Student: The target is a Streptomyces RNA polymerase sigma-70 region 2 domain-containing protein: MELSLRPRIRAGDPQAFACLFEDHAHAVYGHAVQLTEDRSTAEDVVSLTFLEAWRLRELLPDAEVSDDAGDGLRAWLFGIATNVLRNTRRSARRHRAALGVAL

The starting antibody Fv, numbered sequentially along each chain, is: VH: QVQLQQSGPGLVKPSQTLSLTCGISGDSISSSSAAWNWLRQSPSRGLEWLGRTLFRSTWRNDYAVSMKSRITINPDTSRNQFSLQLNSVTPEDTAVYYCAREKSKSPILPLRAFDVWGRGTLVTVSS VL: QSVLTQPPSASGTPGQRVTISCSGSSSDFEYSLVNWYQQVPGKPPKLLIYYNDDRASGVSDRFSGSKSGTSASLAISGLQSEDEADYYCEAYDDGGARLVFGGGTKLTVL

Structure prediction before any mutation:
Amino acid sequence: MELSLRPRIRAGDPQAFACLFEDHAHAVYGHAVQLTEDRSTAEDVVSLTFLEAWRLRELLPDAEVSDDAGDGLRAWLFGIATNVLRNTRRSARRHRAALGVAL
Amino acid sequence: QVQLQQSGPGLVKPSQTLSLTCGISGDSISSSSAAWNWLRQSPSRGLEWLGRTLFRSTWRNDYAVSMKSRITINPDTSRNQFSLQLNSVTPEDTAVYYCAREKSKSPILPLRAFDVWGRGTLVTVSS
Amino acid sequence: QSVLTQPPSASGTPGQRVTISCSGSSSDFEYSLVNWYQQVPGKPPKLLIYYNDDRASGVSDRFSGSKSGTSASLAISGLQSEDEADYYCEAYDDGGARLVFGGGTKLTVL
Repeated sequence: MELSLRPRIRAGDPQAFACLFEDHAHAVYGHAVQLTEDRSTAEDVVSLTFLEAWRLRELLPDAEVSDDAGDGLRAWLFGIATNVLRNTRRSARRHRAALGVAL
Repeated sequence: QVQLQQSGPGLVKPSQTLSLTCGISGDSISSSSAAWNWLRQSPSRGLEWLGRTLFRSTWRNDYAVSMKSRITINPDTSRNQFSLQLNSVTPEDTAVYYCAREKSKSPILPLRAFDVWGRGTLVTVSS
Repeated sequence: QSVLTQPPSASGTPGQRVTISCSGSSSDFEYSLVNWYQQVPGKPPKLLIYYNDDRASGVSDRFSGSKSGTSASLAISGLQSEDEADYYCEAYDDGGARLVFGGGTKLTVL
């Protein structure tokens, strides 16, 4: 018997997460590339977004809470990616401040 | 050097099953860094992605929504090849069929680009 | 069905710069990565550009890609006679159906 993707994601099924990554990571990367000046940062955002999605997996909304078109998983991931982008910008600013203070 | 060798009949009657095979040399069908795709090209509809098979601890198949009811893609690890079966063909399925390897830019990104292609097989669906 | 729109033809003379556009109408395209393929008559497509602007291995730096919102472009500088071919864009832009191609642009070198 096969469960739908969302309950499997909440349960931490590694194959469900592999599907989530295969289906959505390119859109997360494209979103990050559009909003950042650095391709290396965009790759970091992809990795951090899916790591954070794993940590938040039990909070994945039901399909009825998301839009009827069936792309609520992408919207959920984009919400996470937005927070990751903010934190990445803060981290990069703090890192540059720490390294470049004398110059 | 990765190469893809296509084989299969070039003429299929309407309502029958189109069957093609793609052999892989220079890479493994079980490679965790690749996915194995079928595409087709016709003058009326251009290039179309049909589906793929890939191995990530288990086998996964992804099919174009328009093809889901008729298509099967099967890996054959012992022969290092993969097949396309398209059921219930009509003349609208007449096209050049390609197999292609899909690879990513880096290990942390999903697969996205077709970097190696077979030579193509013209399949004509006609009575 | 979502469609990527390309001009059906483009032309230039040797040494000129030519651009080929690709546009999508969906929100999926806005955040999608665009790949570009060259197809010489009688041959399969060949990957030129992937992930909007990365050149595939062995592709001349005369080829460059870009993307801005709903539009992507392939640019060919220093146009040569062997650049005469069909060019296709490809992106994830079909409501989750994974991949769509543009209709192709036939480039003629005058």

Every structure and every gain, loss or tie here is computed rather than measured.

VH L54 grazes target E22. Does VH L54F reduce predicted affinity?

Tutor: Yes, it reduces it, so the parent stays. The variant has no reliable modelled pose, so contacts cannot explain why.

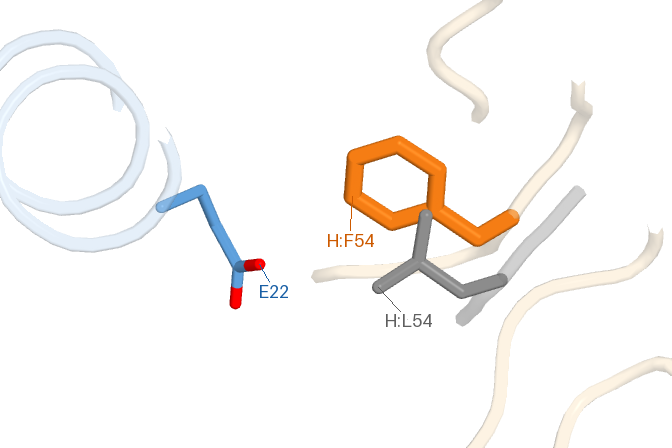
VH L54F beside target E22, with the old side chain gray, the new one orange and target residues blue. Only one of the repeated predictions is pictured each time, with dashes for its possible hydrogen bonds; the text counts only contacts that most of the models share.

Student: VH L111 also brushes target E22. After VH L111P, is binding more or less avid?

Tutor: More avid, the prediction suggests, and this becomes the parent. The proline only skims target E22 and H26, but VH P110 and VL Y51 gain hydrogen bonds to H26, while some packing elsewhere is lost. Proline may restrain the loop in a useful shape.

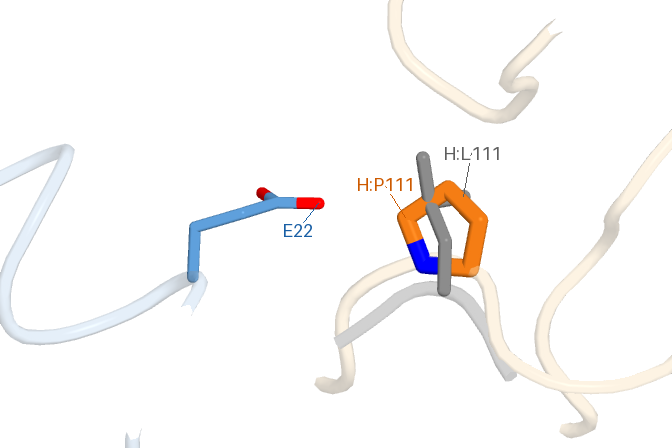
VH L111P beside target E22.

Student: VH I108 packs against target E43, VL D28 pairs with target R74, and VH P107 and VL D94 lack steady contacts. Does VH P107S+I108F with VL D28T+D94G retain, exceed or fall short of the parent's binding?

Tutor: It retains it in the prediction, and is not adopted. The packing and salt bridge fade to light touches, while VL Y31 gains contact with target Q34, perhaps compensating.

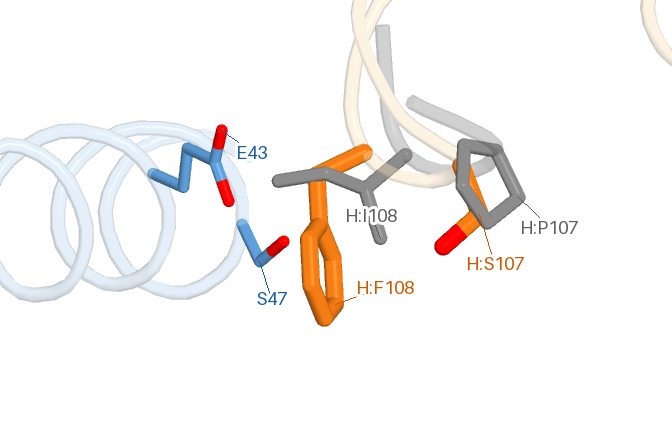
VH P107S+I108F with target E43 and S47.

Student: Neither VL G95 nor VL R98 steadily touches the target. Does VL G95S+R98Q bind less or more avidly?

Tutor: More avidly, as modelled, and both mutations carry forward. The serine just reaches target D71 and R74, the glutamine makes no steady contact, and VH T58 gains a hydrogen bond to target Q15. A small polar group may suit that charged patch, but neither mutation is isolated.

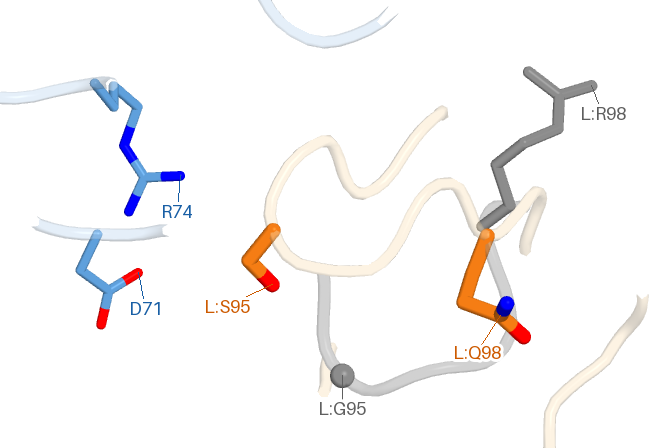
VL G95S+R98Q with target D71 and R74, the old binder overlaid on the new pose.

Student: VH P111 skims target E22 and H26. After VH P111L, does the binder attach better?

Tutor: No, it is predicted to attach far less well, with no trustworthy pose. Proline stays, and this reversal supports the idea that it shapes the loop.

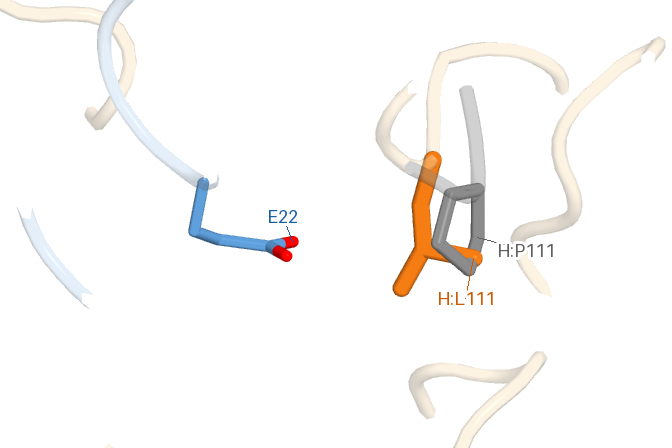
VH P111L beside target E22.

Student: VL L33 rests against target H26 and Y29. Does VL L33T reduce affinity?

Tutor: Yes, predicted affinity drops, so leucine stays. Threonine keeps the packing with target Y29 but loses H26. The larger, nonpolar leucine probably covers these rings better.

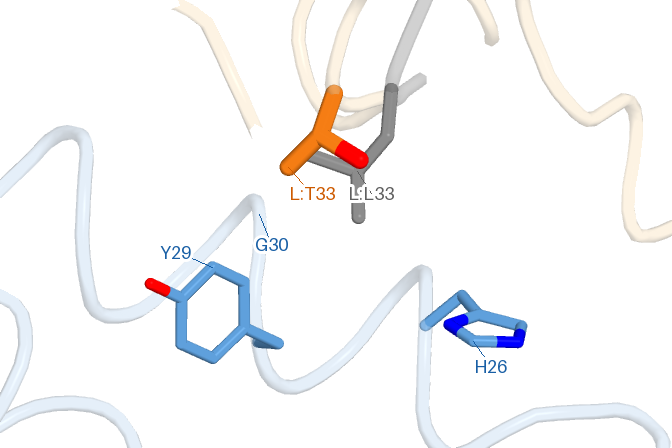
VL L33T with target H26, Y29 and G30.

Student: VH S106 hydrogen-bonds to target E43, and VH P111 brushes target E22 and H26. After VH S106Y+P111V, is binding more or less avid?

Tutor: Far less avid, by prediction, so the parent stands. Tyrosine trades the E43 hydrogen bond for one to target R39 and packs against both, while valine keeps the light touches. Added bulk, the missing proline or both could be responsible.

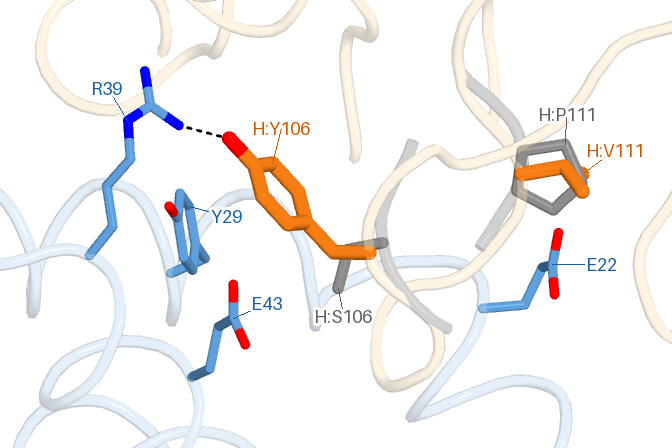
VH S106Y+P111V with target E22, Y29, R39 and E43.

Student: VH I29 has no steady contact, and VH I108 lies against target E43. Does VH I29V+I108V retain, exceed or fall short of the parent's binding?

Tutor: It retains the computed binding, and the parent stays. VH V29 makes no steady contact either, and VH V108 still meets E43, so isoleucine's extra carbon seems dispensable.

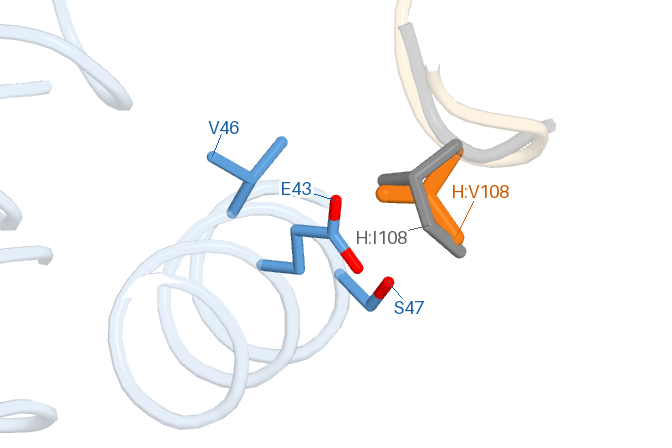
VH I108V with target E43, V46 and S47.

Student: VH A113 makes no lasting target contact. Does VH A113V bind less or more avidly?

Tutor: More avidly in the model, making it the parent. Valine makes no lasting contact either, so the contacts do not explain the gain.

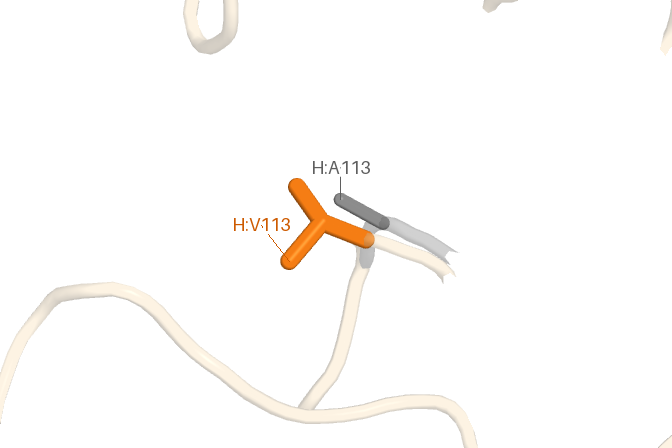
VH A113V, with no target residue near enough to draw.

Student: VL D28 forms a salt bridge with target R74 but sits near the like-charged target D71. After VL D28N, does the binder attach better?

Tutor: No, it is expected to attach about as before, and the parent stays. Asparagine hydrogen-bonds to R74. Relief from repulsion may offset the lost salt bridge.

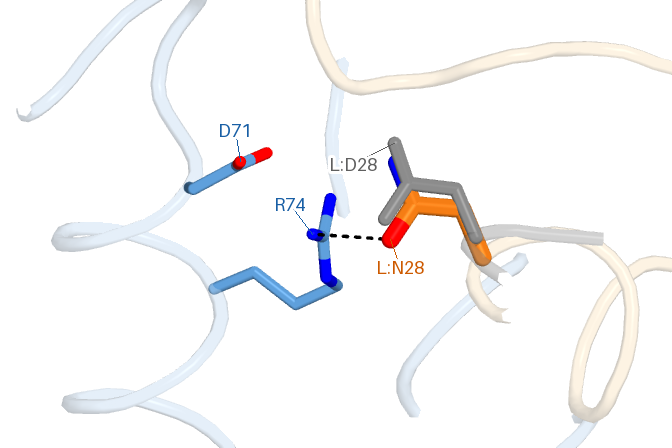
VL D28N with target D71 and R74.

Student: VH I108 now packs against target E43 and V46. Does VH I108V alone reduce affinity?

Tutor: No, it leaves predicted affinity about as is, and is not kept. Valine holds on to E43 but loses V46, suggesting that this contact adds little.

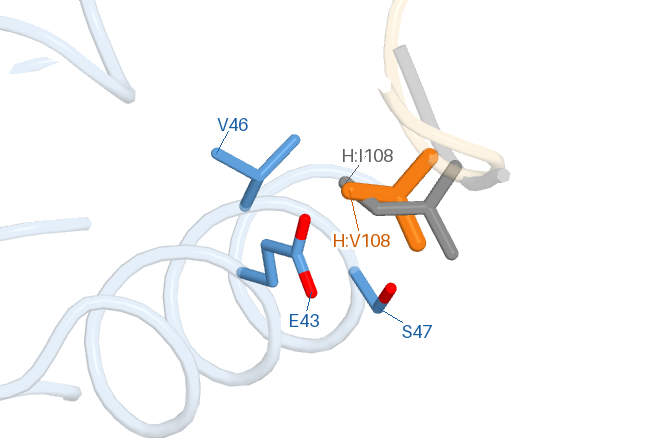
VH I108V with target E43, V46 and S47.

Student: VH S106 has its hydrogen bond to target E43. After VH S106H, is binding more or less avid?

Tutor: Less avid, it seems from the model, so serine stays. Histidine keeps the bond and adds packing against target Y29, so contacts alone do not explain the loss. A ring may be too bulky here, which would also fit the tyrosine variant.

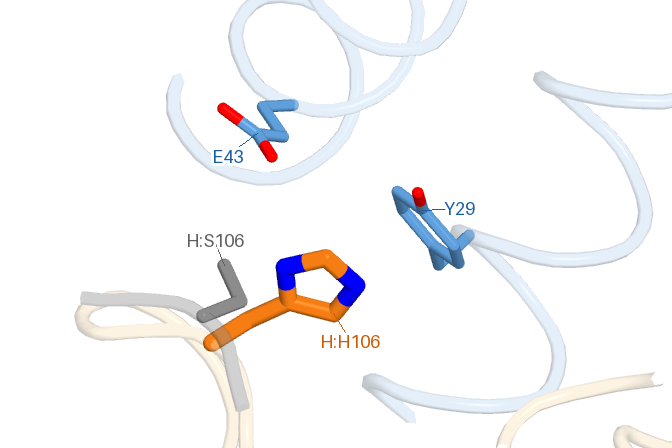
VH S106H with target Y29 and E43.

Student: VH T58 hydrogen-bonds to target Q15, and VH R112 leans on target H26. VH R60 and VL D54 form salt bridges with target D23 and R39, respectively. Does VH T58S+R60L+R112S with VL D54Q retain, exceed or fall short of the parent's binding?

Tutor: It falls far short in the prediction and is dropped. Both salt bridges and the Q15 bond disappear, although VH S112 hydrogen-bonds to H26. Lost charge pairing is a plausible cause, but no single mutation can be blamed.

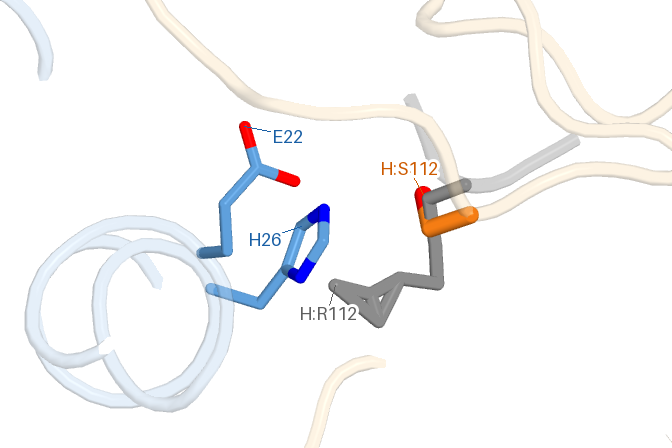
VH R112S with target E22 and H26.

Student: VL D94 hydrogen-bonds to target H24 and pairs with target R74. Does VL D94R bind less or more avidly?

Tutor: About equally avidly, as computed, so aspartate stays. Arginine loses H24 and sits near the positive R74, but forms a salt bridge with target D71. This mixed patch apparently offers either charge a partner.

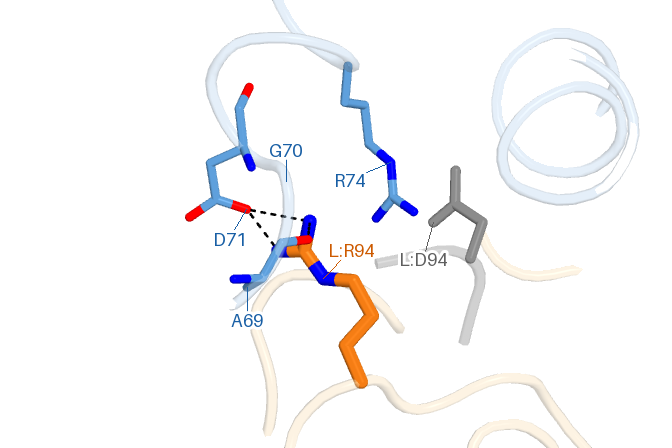
VL D94R with target A69, G70, D71 and R74, the old binder overlaid on the new pose.

Student: VH L54 now packs against target E22, VL D28 pairs with target R74 near D71, and VL S32 and L99 lack steady contacts. After VH L54F with VL D28N+S32A+L99E, does the binder attach better?

Tutor: Yes, it is predicted to attach better and becomes the parent. VH F54 keeps the E22 packing, VL N28 hydrogen-bonds to R74, and the other two still lack steady contacts. VH R112 gains a salt bridge to E22 and VL Y31 a hydrogen bond to R74, while VH L109 and P110 release target H26. Alone, VH L54F hurt an earlier parent and VL D28N was neutral, so the gain may come from the other mutations or the combination.

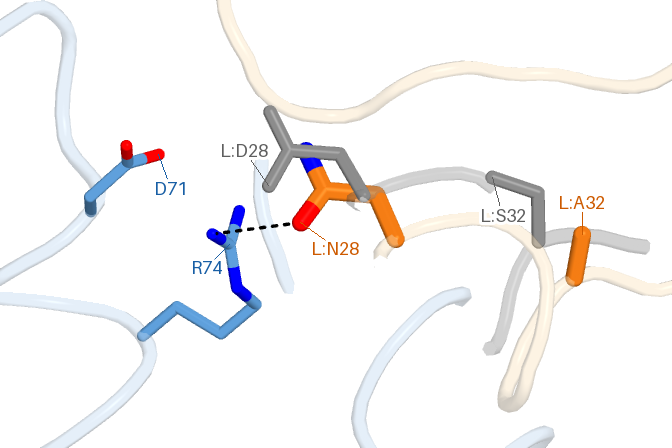
VL D28N+S32A with target D71 and R74.

Student: VH R56 pairs with target E22, and VL Y51 contacts target H26 and R39. VL D94 engages target H24, A27 and R74, while VL S95 hydrogen-bonds to target D71 and R74. Does VH R56K with VL Y51F+D94E+S95A reduce affinity?

Tutor: Yes, predicted affinity falls sharply, and the parent stands. Phenylalanine still packs against H26, but all four positions lose their hydrogen bonds or salt bridges. These conservative swaps probably disturb precise polar geometry, though their individual shares are unknown.

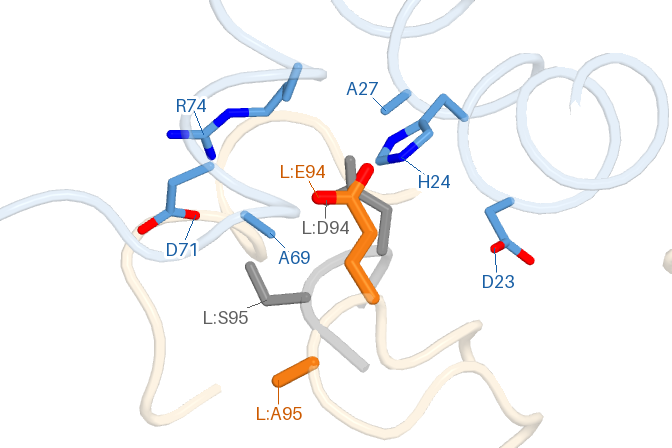
VL D94E+S95A with target D23, H24, A27, A69, D71 and R74.

Student: VH T58 bonds to target Q15, VH I108 meets target E43 and V46, VL S95 bonds to target D71 and R74, and VL A56 has no steady contact. After VH T58S+I108V with VL A56P+S95G, is binding more or less avid?

Tutor: Less avid, by prediction, so none is kept. Valine preserves the packing and proline makes no steady contact, but VH S58 and VL G95 lack the hydrogen bonds. Those losses are the likelier cause, since VH I108V alone was neutral.

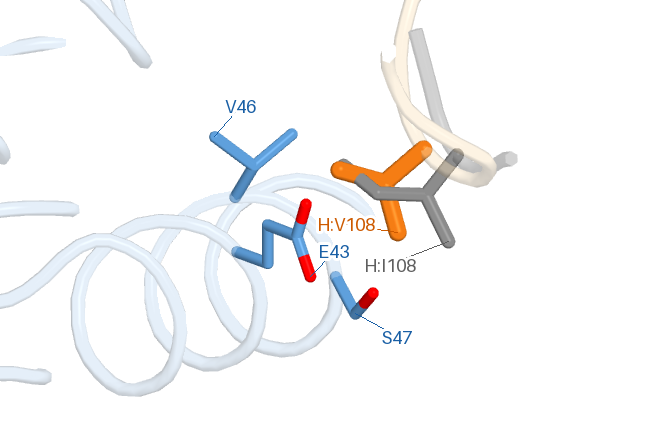
VH I108V with target E43, V46 and S47.

Student: Which design is best overall?

Tutor: The one carrying VH L54F+L111P+A113V and VL D28N+S32A+G95S+R98Q+L99E, predicted to bind far better than the start: VH: QVQLQQSGPGLVKPSQTLSLTCGISGDSISSSSAAWNWLRQSPSRGLEWLGRTFFRSTWRNDYAVSMKSRITINPDTSRNQFSLQLNSVTPEDTAVYYCAREKSKSPILPPRVFDVWGRGTLVTVSS VL: QSVLTQPPSASGTPGQRVTISCSGSSSNFEYALVNWYQQVPGKPPKLLIYYNDDRASGVSDRFSGSKSGTSASLAISGLQSEDEADYYCEAYDDSGAQEVFGGGTKLTVL

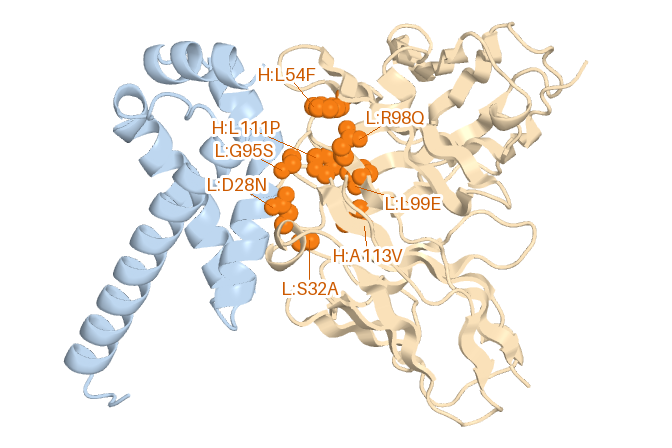
The final complex, with the target pale blue, the binder pale orange and side chains that differ from the start as orange spheres.

Student: What does this target want from a binder?

Tutor: The predictions favor matching the charges on its helices: VH R56, R60 and R112 against target E22 and D23, and VL D53 and D54 against target R39. They also favor short polar side chains, with VH T58 at target Q15, VH S106 at target E43, and VL N28, D94 and S95 around target R74. Much of that evidence comes from grouped mutations or modelled contacts alone.

Nonpolar and aromatic residues supply the packing. VH L109 and P110 and VL L33, Y51 and Y92 cover the target from F21 to G30, and VL Y31 reaches target H31 and F78. VH P111 and V113 are favored despite little direct contact, while VH 108 tolerates valine and VL 94 arginine.

The predictions discourage replacing VH P111, putting a ring at VH 106, shrinking VL L33 to threonine, or removing several polar contacts together, even through conservative mutations.